# Substitutions in an antibody Fv directed at a nucleotidyltransferase domain-containing protein

Target, a nucleotidyltransferase domain-containing protein from Candidatus Acetothermia bacterium: MGERKELLEKELSRLLEFVKKEEPPPEKVILFGSMGRGEEVAEWTDLDIVIIQPTDLPFFQRIRRFLERFNPQVAMDVLIYTPEEFAELASTRRFFREEILERGQVIYERGRDLV

Starting Fv, with the heavy and light chains each numbered sequentially: VH: QVQLQQSGAELSKPGASVKMSCKASGYSFTYSAMHWIKQRPGQGLEWIGYISPSDGTTEYNQNFKDKATLTADKSSSTAYMELSSLTSEDSAVYYCARRISMGLYWGQGTTLTVSS VL: DIQLTQSPSSLAVSAGDNVTMSCKSSQSLEYYGPEINYLAWYQQKPGQSPKLLIYWALIRYSGVPDRFTGSGSGTDFTLTISRVQVEDLAIYYCHQNLKPPTFGGGTKLEIK

In silico complex, binder last:
Amino acid sequence: MGERKELLEKELSRLLEFVKKEEPPPEKVILFGSMGRGEEVAEWTDLDIVIIQPTDLPFFQRIRRFLERFNPQVAMDVLIYTPEEFAELASTRRFFREEILERGQVIYERGRDLV
Amino acid sequence: QVQLQQSGAELSKPGASVKMSCKASGYSFTYSAMHWIKQRPGQGLEWIGYISPSDGTTEYNQNFKDKATLTADKSSSTAYMELSSLTSEDSAVYYCARRISMGLYWGQGTTLTVSS
Amino acid sequence: DIQLTQSPSSLAVSAGDNVTMSCKSSQSLEYYGPEINYLAWYQQKPGQSPKLLIYWALIRYSGVPDRFTGSGSGTDFTLTISRVQVEDLAIYYCHQNLKPPTFGGGTKLEIK
Repeated sequence: MGERKELLEKELSRLLEFVKKEEPPPEKVILFGSMGRGEEVAEWTDLDIVIIQPTDLPFFQRIRRFLERFNPQVAMDVLIYTPEEFAELASTRRFFREEILERGQVIYERGRDLV
Repeated sequence: QVQLQQSGAELSKPGASVKMSCKASGYSFTYSAMHWIKQRPGQGLEWIGYISPSDGTTEYNQNFKDKATLTADKSSSTAYMELSSLTSEDSAVYYCARRISMGLYWGQGTTLTVSS
Repeated sequence: DIQLTQSPSSLAVSAGDNVTMSCKSSQSLEYYGPEINYLAWYQQKPGQSPKLLIYWALIRYSGVPDRFTGSGSGTDFTLTISRVQVEDLAIYYCHQNLKPPTFGGGTKLEIK
């Protein structure tokens, strides 16, 4: 149990260092799912991440570009939305409001130090 | 470069057991689950189970619970599958596959032939 | 378990043709919403292990030519190969990992 959690925390640290170097850096990164709620990590997805950042790319190109550049070392589901897209989803979709906004953990926010 | 190097072809008799290996390189072995998949000639692909090398957690397809045993050795970055009580139905190519975000990355396969 | 049914089981076409093949799931593969589906397509050339072509139903894996296109959502998925080339001779499998992993029965593509 402890070894897997430590591995996932190492990968999250690597992710944070990666996003800080983006230009512009994302507005916010949210960890959700079982790891975001502080629960036992689900075996089908190790990390569930939302990145909120400005972009002109179509949705699936954002995912492909991210995966090619970051190259996750664990199984990671990544959702990448603009601030406007995410605000709309959070206002209209229960999953985004409840599982991501309310129960997720903000692990990066532009201009703020977070633990 | 990521590689999954599987052990060589096996020829076995009914009733015996066989243990095959999958040696990982080019990534951190404990970061990803290792899956095993069976492919019989003309029969397609059947998931056997996985092992998490970091803590030894396993999960098996119900059809393989009494057939396959998955283990991993962190020090050699090697996953193992043991098949017991062999029958001709066990003749197949067996793949190990690393779980990645996009899906599975497969080894080259190990051919098992069970003949009397 | 989630069953994946592929059709046709085999087909033969001429180089340059366009082909489509189907994968139908016994349950929805949507997880985060109608655009994200946990379905992948693999290509297995003769004598080789399977190689990833498409993930999340729609996204081409790195290095995959743009003549390979995934489409569909929910329970109905399609792989399309435009301008089929001789090296596309393979068996194509769909695969899901939303629940315990399962595979479709495969579609064998032959080039005349």

Nothing was tested experimentally, and all structures and effects on binding are model predictions.

## 1. Heavy Met102Lys

Heavy Met102Lys scored far below the starting design and was dropped. The CDR-H3 methionine had rested against Leu67 in a target helix, whereas the variant could not be placed reliably. A charged amine probably suited this hydrophobic surface poorly.

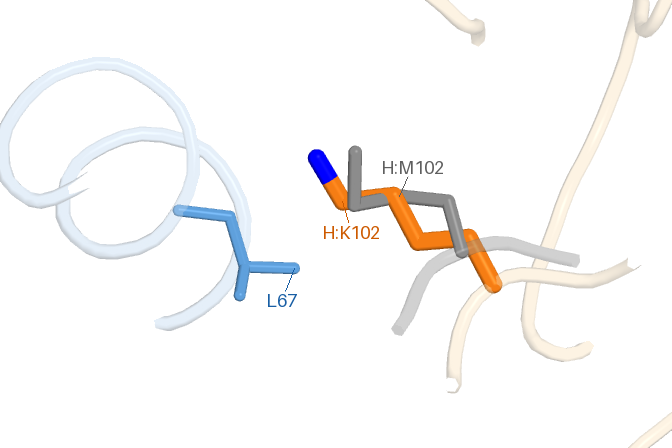
Heavy Met102Lys superposed on the earlier pose near target Leu67, with the old side chain gray, the new one orange and the target blue. Throughout, dashed lines are the polar contacts of just the one model drawn; the text goes by what most predictions agree on, which may be fewer bonds.

## 2. Light Tyr32Lys/Ile59Val

Predicted binding was weaker with light Tyr32Lys/Ile59Val, which was not kept. In CDR-L1, lysine replaced the tyrosine's hydrogen bonds to target Asp48 and Asp77 with salt bridges, still touching Phe32 and Phe95 but not Leu79. In CDR-L2, valine retained target Phe60 but lost Ile63 and Arg64. Reduced packing may have outweighed the new charge pairs, though neither substitution was tested alone.

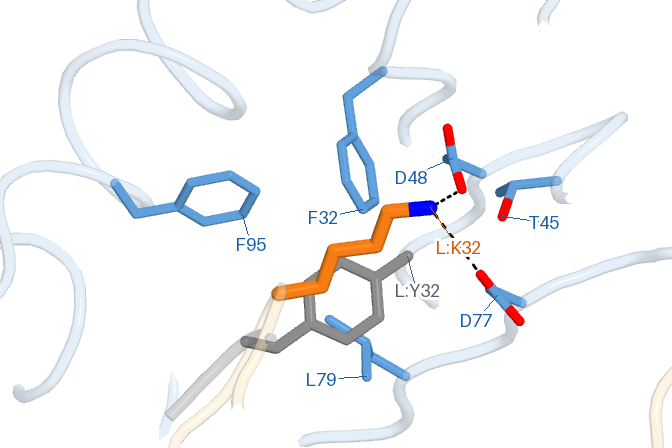
Light Tyr32Lys with target Phe32, Asp48, Asp77, Leu79 and Phe95.

## 3. Heavy Ser54Asn

Heavy Ser54Asn was computed to be strongly unfavorable and was discarded. The CDR-H2 serine had only grazed target Glu3, Arg4 and Leu7, yet asparagine left the binding mode uncertain. Such slight contacts did not explain the loss.

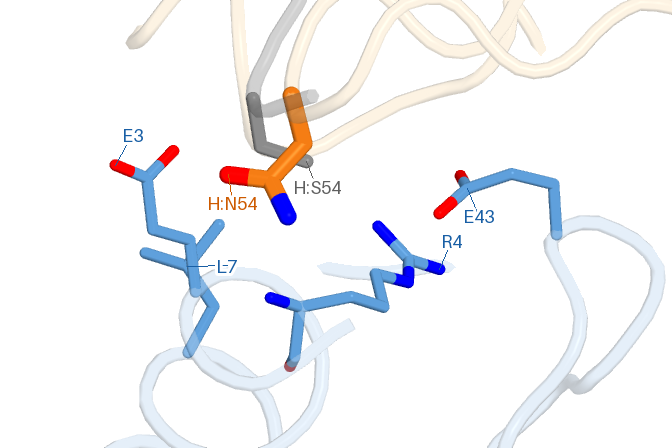
Heavy Ser54Asn with target Glu3, Arg4, Leu7 and Glu43.

## 4. Heavy Tyr50Phe/Ser54Gln

With heavy Tyr50Phe/Ser54Gln, the Fv was much less likely to bind, by the model, and the pair was rejected. No dependable complex emerged. Heavy Tyr50, also in CDR-H2, had made no consistent target contact. Given variant 3, replacing the serine was the likelier cause, although the effects were not separated.

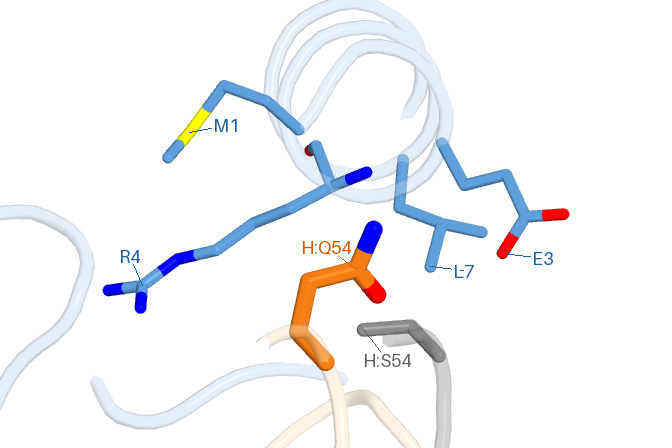
Heavy Ser54Gln with target Met1, Glu3, Arg4 and Leu7.

## 5. Heavy Ser54Gly

Heavy Ser54Gly also scored far below the starting design, which remained the working design. Again the model found no reliable arrangement. Since removing the side chain fared as poorly as enlarging it, crowding alone was an unlikely explanation, and serine may have supported the loop's shape.

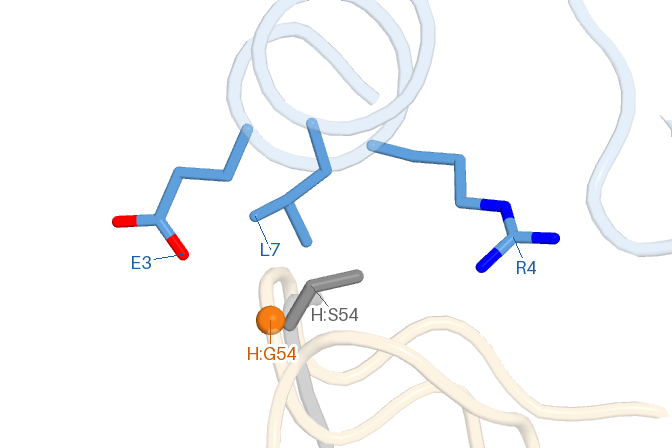
Heavy Ser54Gly with target Glu3, Arg4 and Leu7.

## 6. Heavy Tyr31Leu

Heavy Tyr31Leu was predicted to be neutral and was not adopted. Like the CDR-H1 tyrosine, leucine lay against target Leu7, Gln73 and Val74, and heavy His35 gained contact with target Trp44. Hydrophobic bulk seemed sufficient here, without a ring or hydroxyl.

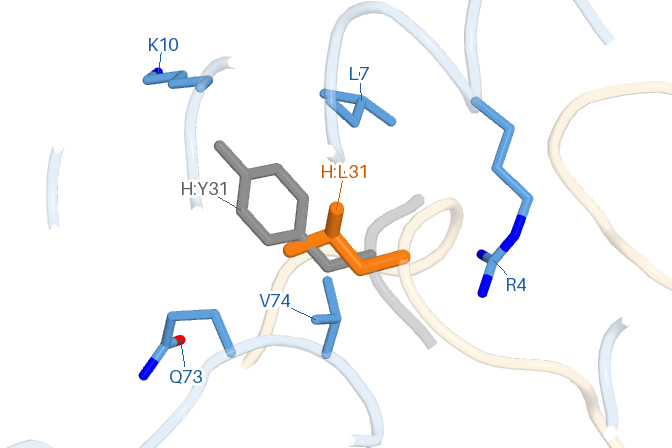
Heavy Tyr31Leu with target Arg4, Leu7, Lys10, Gln73 and Val74.

## 7. Heavy Tyr31Arg/light Tyr55Trp

Predicted binding was far weaker for heavy Tyr31Arg/light Tyr55Trp, and the pair was set aside. Its position on the target was unresolved. Arginine may have suited the patch around target Leu7 and Val74 poorly, or tryptophan may have been too large where the light framework tyrosine had met target Leu67.

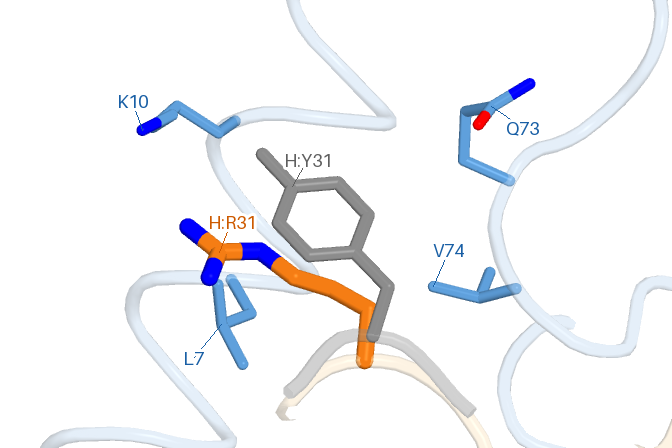
Heavy Tyr31Arg superposed on the earlier pose, with target Leu7, Lys10, Gln73 and Val74.

## 8. Heavy Tyr50Arg

Heavy Tyr50Arg scored above the starting sequence and became the working design. Where tyrosine had lacked a lasting contact, arginine lay against the target loop residue Trp44, and nearby heavy Ser52 gained a hydrogen bond to target Glu43. A flat guanidinium group pairs well with an indole ring, so the gain plausibly reflected closer engagement of this loop rather than charge itself.

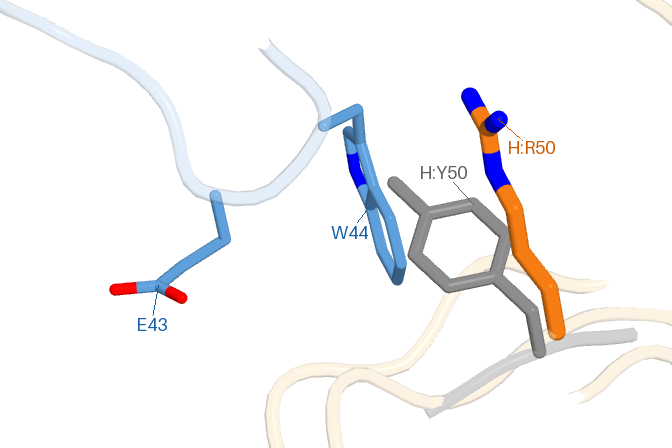
Heavy Tyr50Arg with target Glu43 and Trp44.

## 9. Heavy Tyr31Arg/light Tyr55Trp

Retested alongside heavy Arg50, heavy Tyr31Arg/light Tyr55Trp was predicted to be strongly deleterious and was again dropped. In the working design, heavy Tyr31 had added a backbone hydrogen bond with target Arg4 to its packing, and light Tyr55 still touched target Leu67. The variant yielded no trustworthy complex, and the responsible substitution remained unknown.

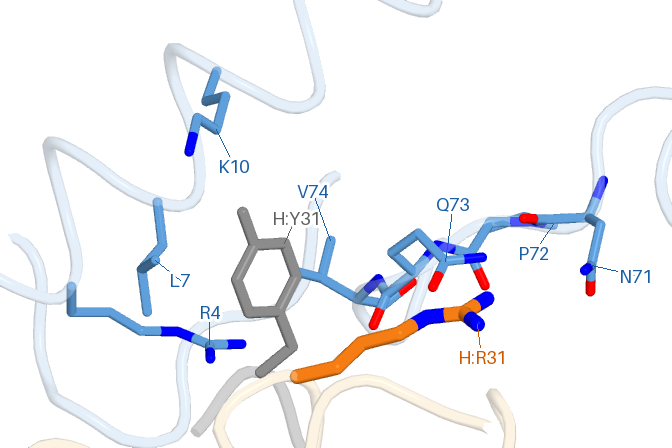
Heavy Tyr31Arg superposed on the earlier pose, with target Arg4, Leu7, Lys10, Gln73 and Val74.

## 10. Light Tyr38Lys

Light Tyr38Lys made the Fv more likely to bind, by the model, and was carried forward with heavy Arg50. The CDR-L1 tyrosine's hydrogen bond to Asp77, on a target strand, became a salt bridge. Lysine presumably complemented the carboxylate better than a neutral hydroxyl had, and no other contact was lost.

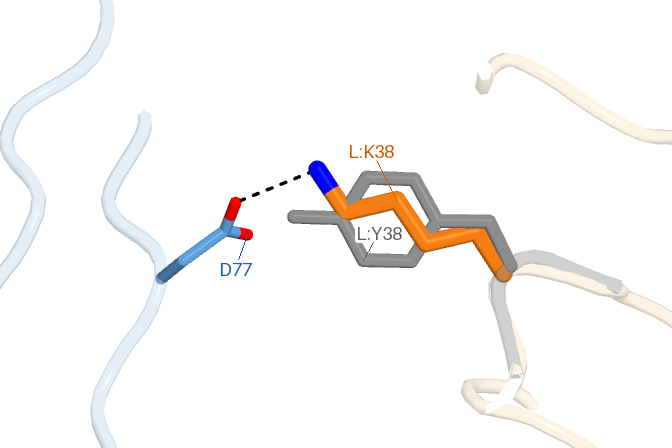
Light Tyr38Lys with target Asp77.

## 11. Heavy Thr57Ser

Heavy Thr57Ser scored about level with the working design, so threonine stayed. Both residues touched target Glu43 from CDR-H2, suggesting that the methyl group contributed little.

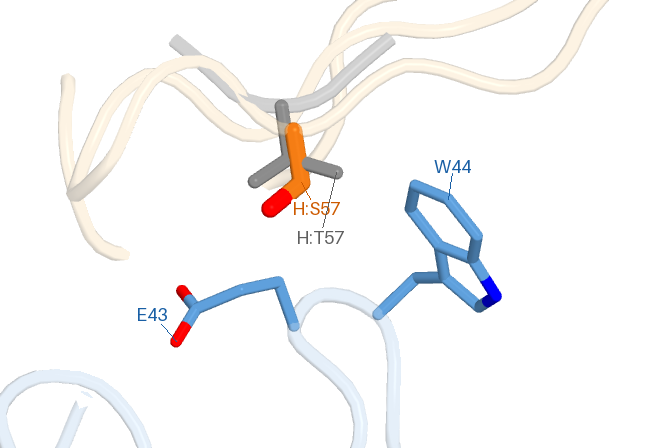
Heavy Thr57Ser with target Glu43 and Trp44.

## 12. Heavy Arg50Phe

Predicted binding was essentially unchanged by heavy Arg50Phe, and arginine was retained. Phenylalanine also lay against target Trp44. Heavy Ala33 and Ser52 lost contact with that ring, and Ser52 lost its bond to target Glu43. In exchange, light Pro101 reached target Trp44 and heavy Ser101 bonded to the backbone of target Val74. Covering the indole apparently mattered more than positive charge, although this did not explain why tyrosine had not engaged it.

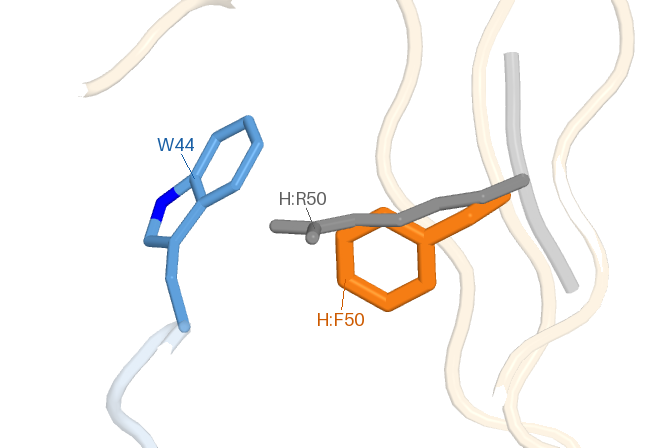
Heavy Arg50Phe with target Trp44.

## 13. Light Ile36Val

Light Ile36Val was computed to be neutral and was not kept. The shorter CDR-L1 side chain held on to target Phe59 but no longer reached Leu79, a contact that seemed dispensable.

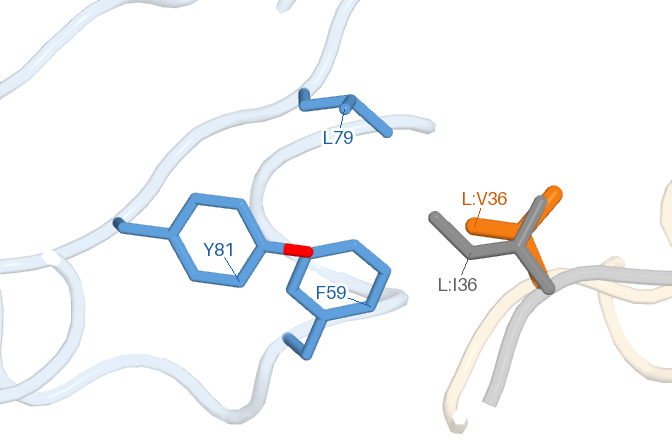
Light Ile36Val with target Phe59, Leu79 and Tyr81.

## 14. Light Arg60Leu

Light Arg60Leu left predicted binding about the same, and the working design stood. The CDR-L2 arginine had formed a backbone hydrogen bond with target Arg4's fellow basic residue Arg64 while bringing their like charges close. Leucine hardly reached that residue, so relief of repulsion and loss of the bond may have canceled.

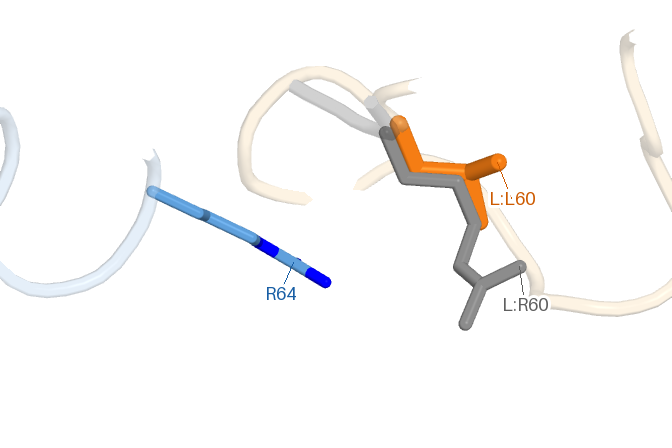
Light Arg60Leu with target Arg64.

## 15. Heavy Ser101Ile

Heavy Ser101Ile was computed to be highly unfavorable and was rejected. The CDR-H3 serine had hydrogen-bonded to the backbone of target Met76, whereas isoleucine touched Leu67 and Pro72 instead. Heavy Tyr31, Thr57 and Glu59 lost contact with target Val74, Glu43 and Trp44, respectively. The branched side chain probably both removed a polar anchor and displaced the surrounding loops.

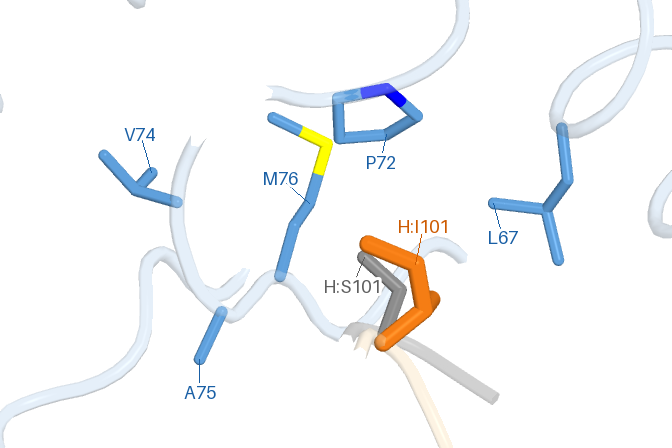
Heavy Ser101Ile with target Leu67, Pro72, Val74, Ala75 and Met76.

## 16. Heavy Glu59Val

Heavy Glu59Val scored on a par with the working design and was not adopted. The CDR-H2 glutamate had touched target Trp44, but valine made no persistent contact and the Fv shifted. Heavy Tyr31, Ala33 and Ser52 lost interactions with target Arg4, Trp44 and Glu43, respectively. A new bond from heavy Ser101 to the backbone of target Val74 may have partly compensated.

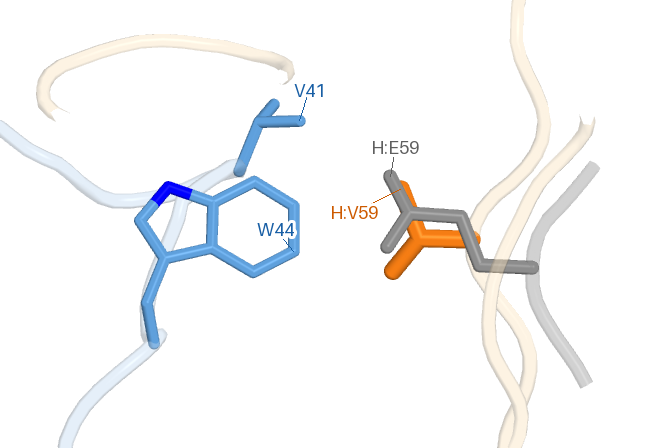
Heavy Glu59Val with target Val41 and Trp44.

## 17. Heavy Asp55Ser/light Tyr32His

Heavy Asp55Ser/light Tyr32His was predicted to be beneficial, and both substitutions entered the working design. In CDR-H2, serine replaced a like-charge encounter with target Glu43 by a hydrogen bond, while heavy Ser54 lost its own bond to that residue. Histidine kept only the light tyrosine's contact with target Phe95, but neighboring light Tyr31 took over bonding to target Asp48. Heavy Ser28 also gained a bond to target Gln73. Relieving the repulsion was a plausible cause, but neither substitution could be credited alone.

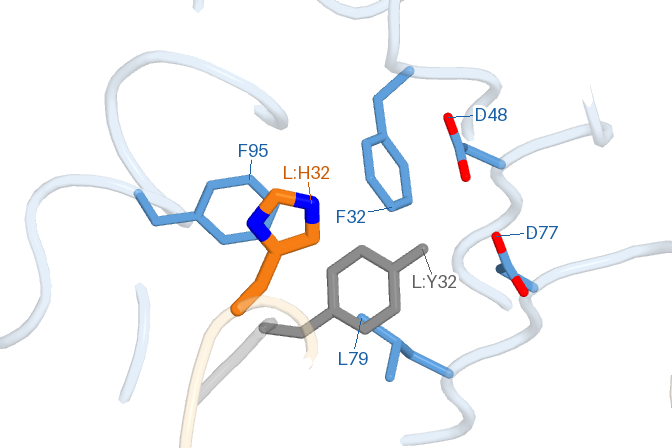
Light Tyr32His with target Phe32, Asp48, Asp77, Leu79 and Phe95.

## What the predictions favored

The best design combined heavy Tyr50Arg/Asp55Ser with light Tyr32His/Tyr38Lys. It scored far above the starting design, with a confidently modelled interface.

Final sequence: VH: QVQLQQSGAELSKPGASVKMSCKASGYSFTYSAMHWIKQRPGQGLEWIGRISPSSGTTEYNQNFKDKATLTADKSSSTAYMELSSLTSEDSAVYYCARRISMGLYWGQGTTLTVSS VL: DIQLTQSPSSLAVSAGDNVTMSCKSSQSLEYHGPEINKLAWYQQKPGQSPKLLIYWALIRYSGVPDRFTGSGSGTDFTLTISRVQVEDLAIYYCHQNLKPPTFGGGTKLEIK

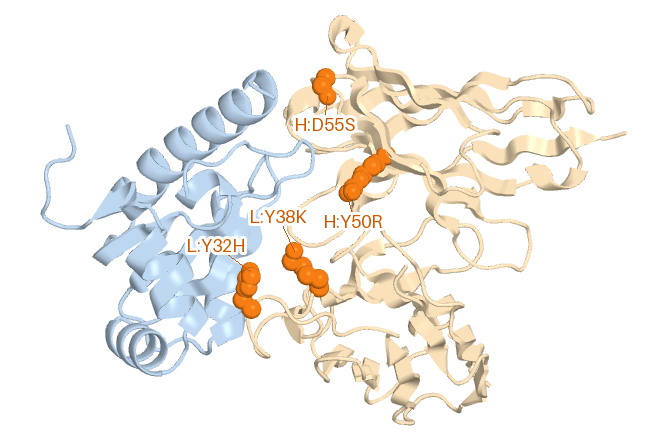
The final complex, with the target pale blue, the Fv pale orange and side chains differing from the start as orange spheres.

The predictions favored complementing the target's acidic residues, with lysine at light 38 facing Asp77 and, less certainly, a neutral hydrogen-bonding residue at heavy 55 facing Glu43. Target Trp44 was best met by arginine or phenylalanine at heavy 50.

Hydrophobic packing supported the rest of the modelled interface. Heavy Met102 and light Tyr55 met target Leu67, tyrosine or leucine at heavy 31 covered target Leu7 and Val74, and light Trp56, Leu58 and Ile59 lined the target helix bearing Phe60 and Ile63. Conservative trimming at heavy 57 or light 36 was tolerated but brought no gain.

The model favored keeping serine at heavy 101, bonded to the target backbone, and at heavy 54. It disfavored replacing either serine, placing lysine at heavy 102, and the combinations heavy Tyr31Arg/light Tyr55Trp and light Tyr32Lys/Ile59Val.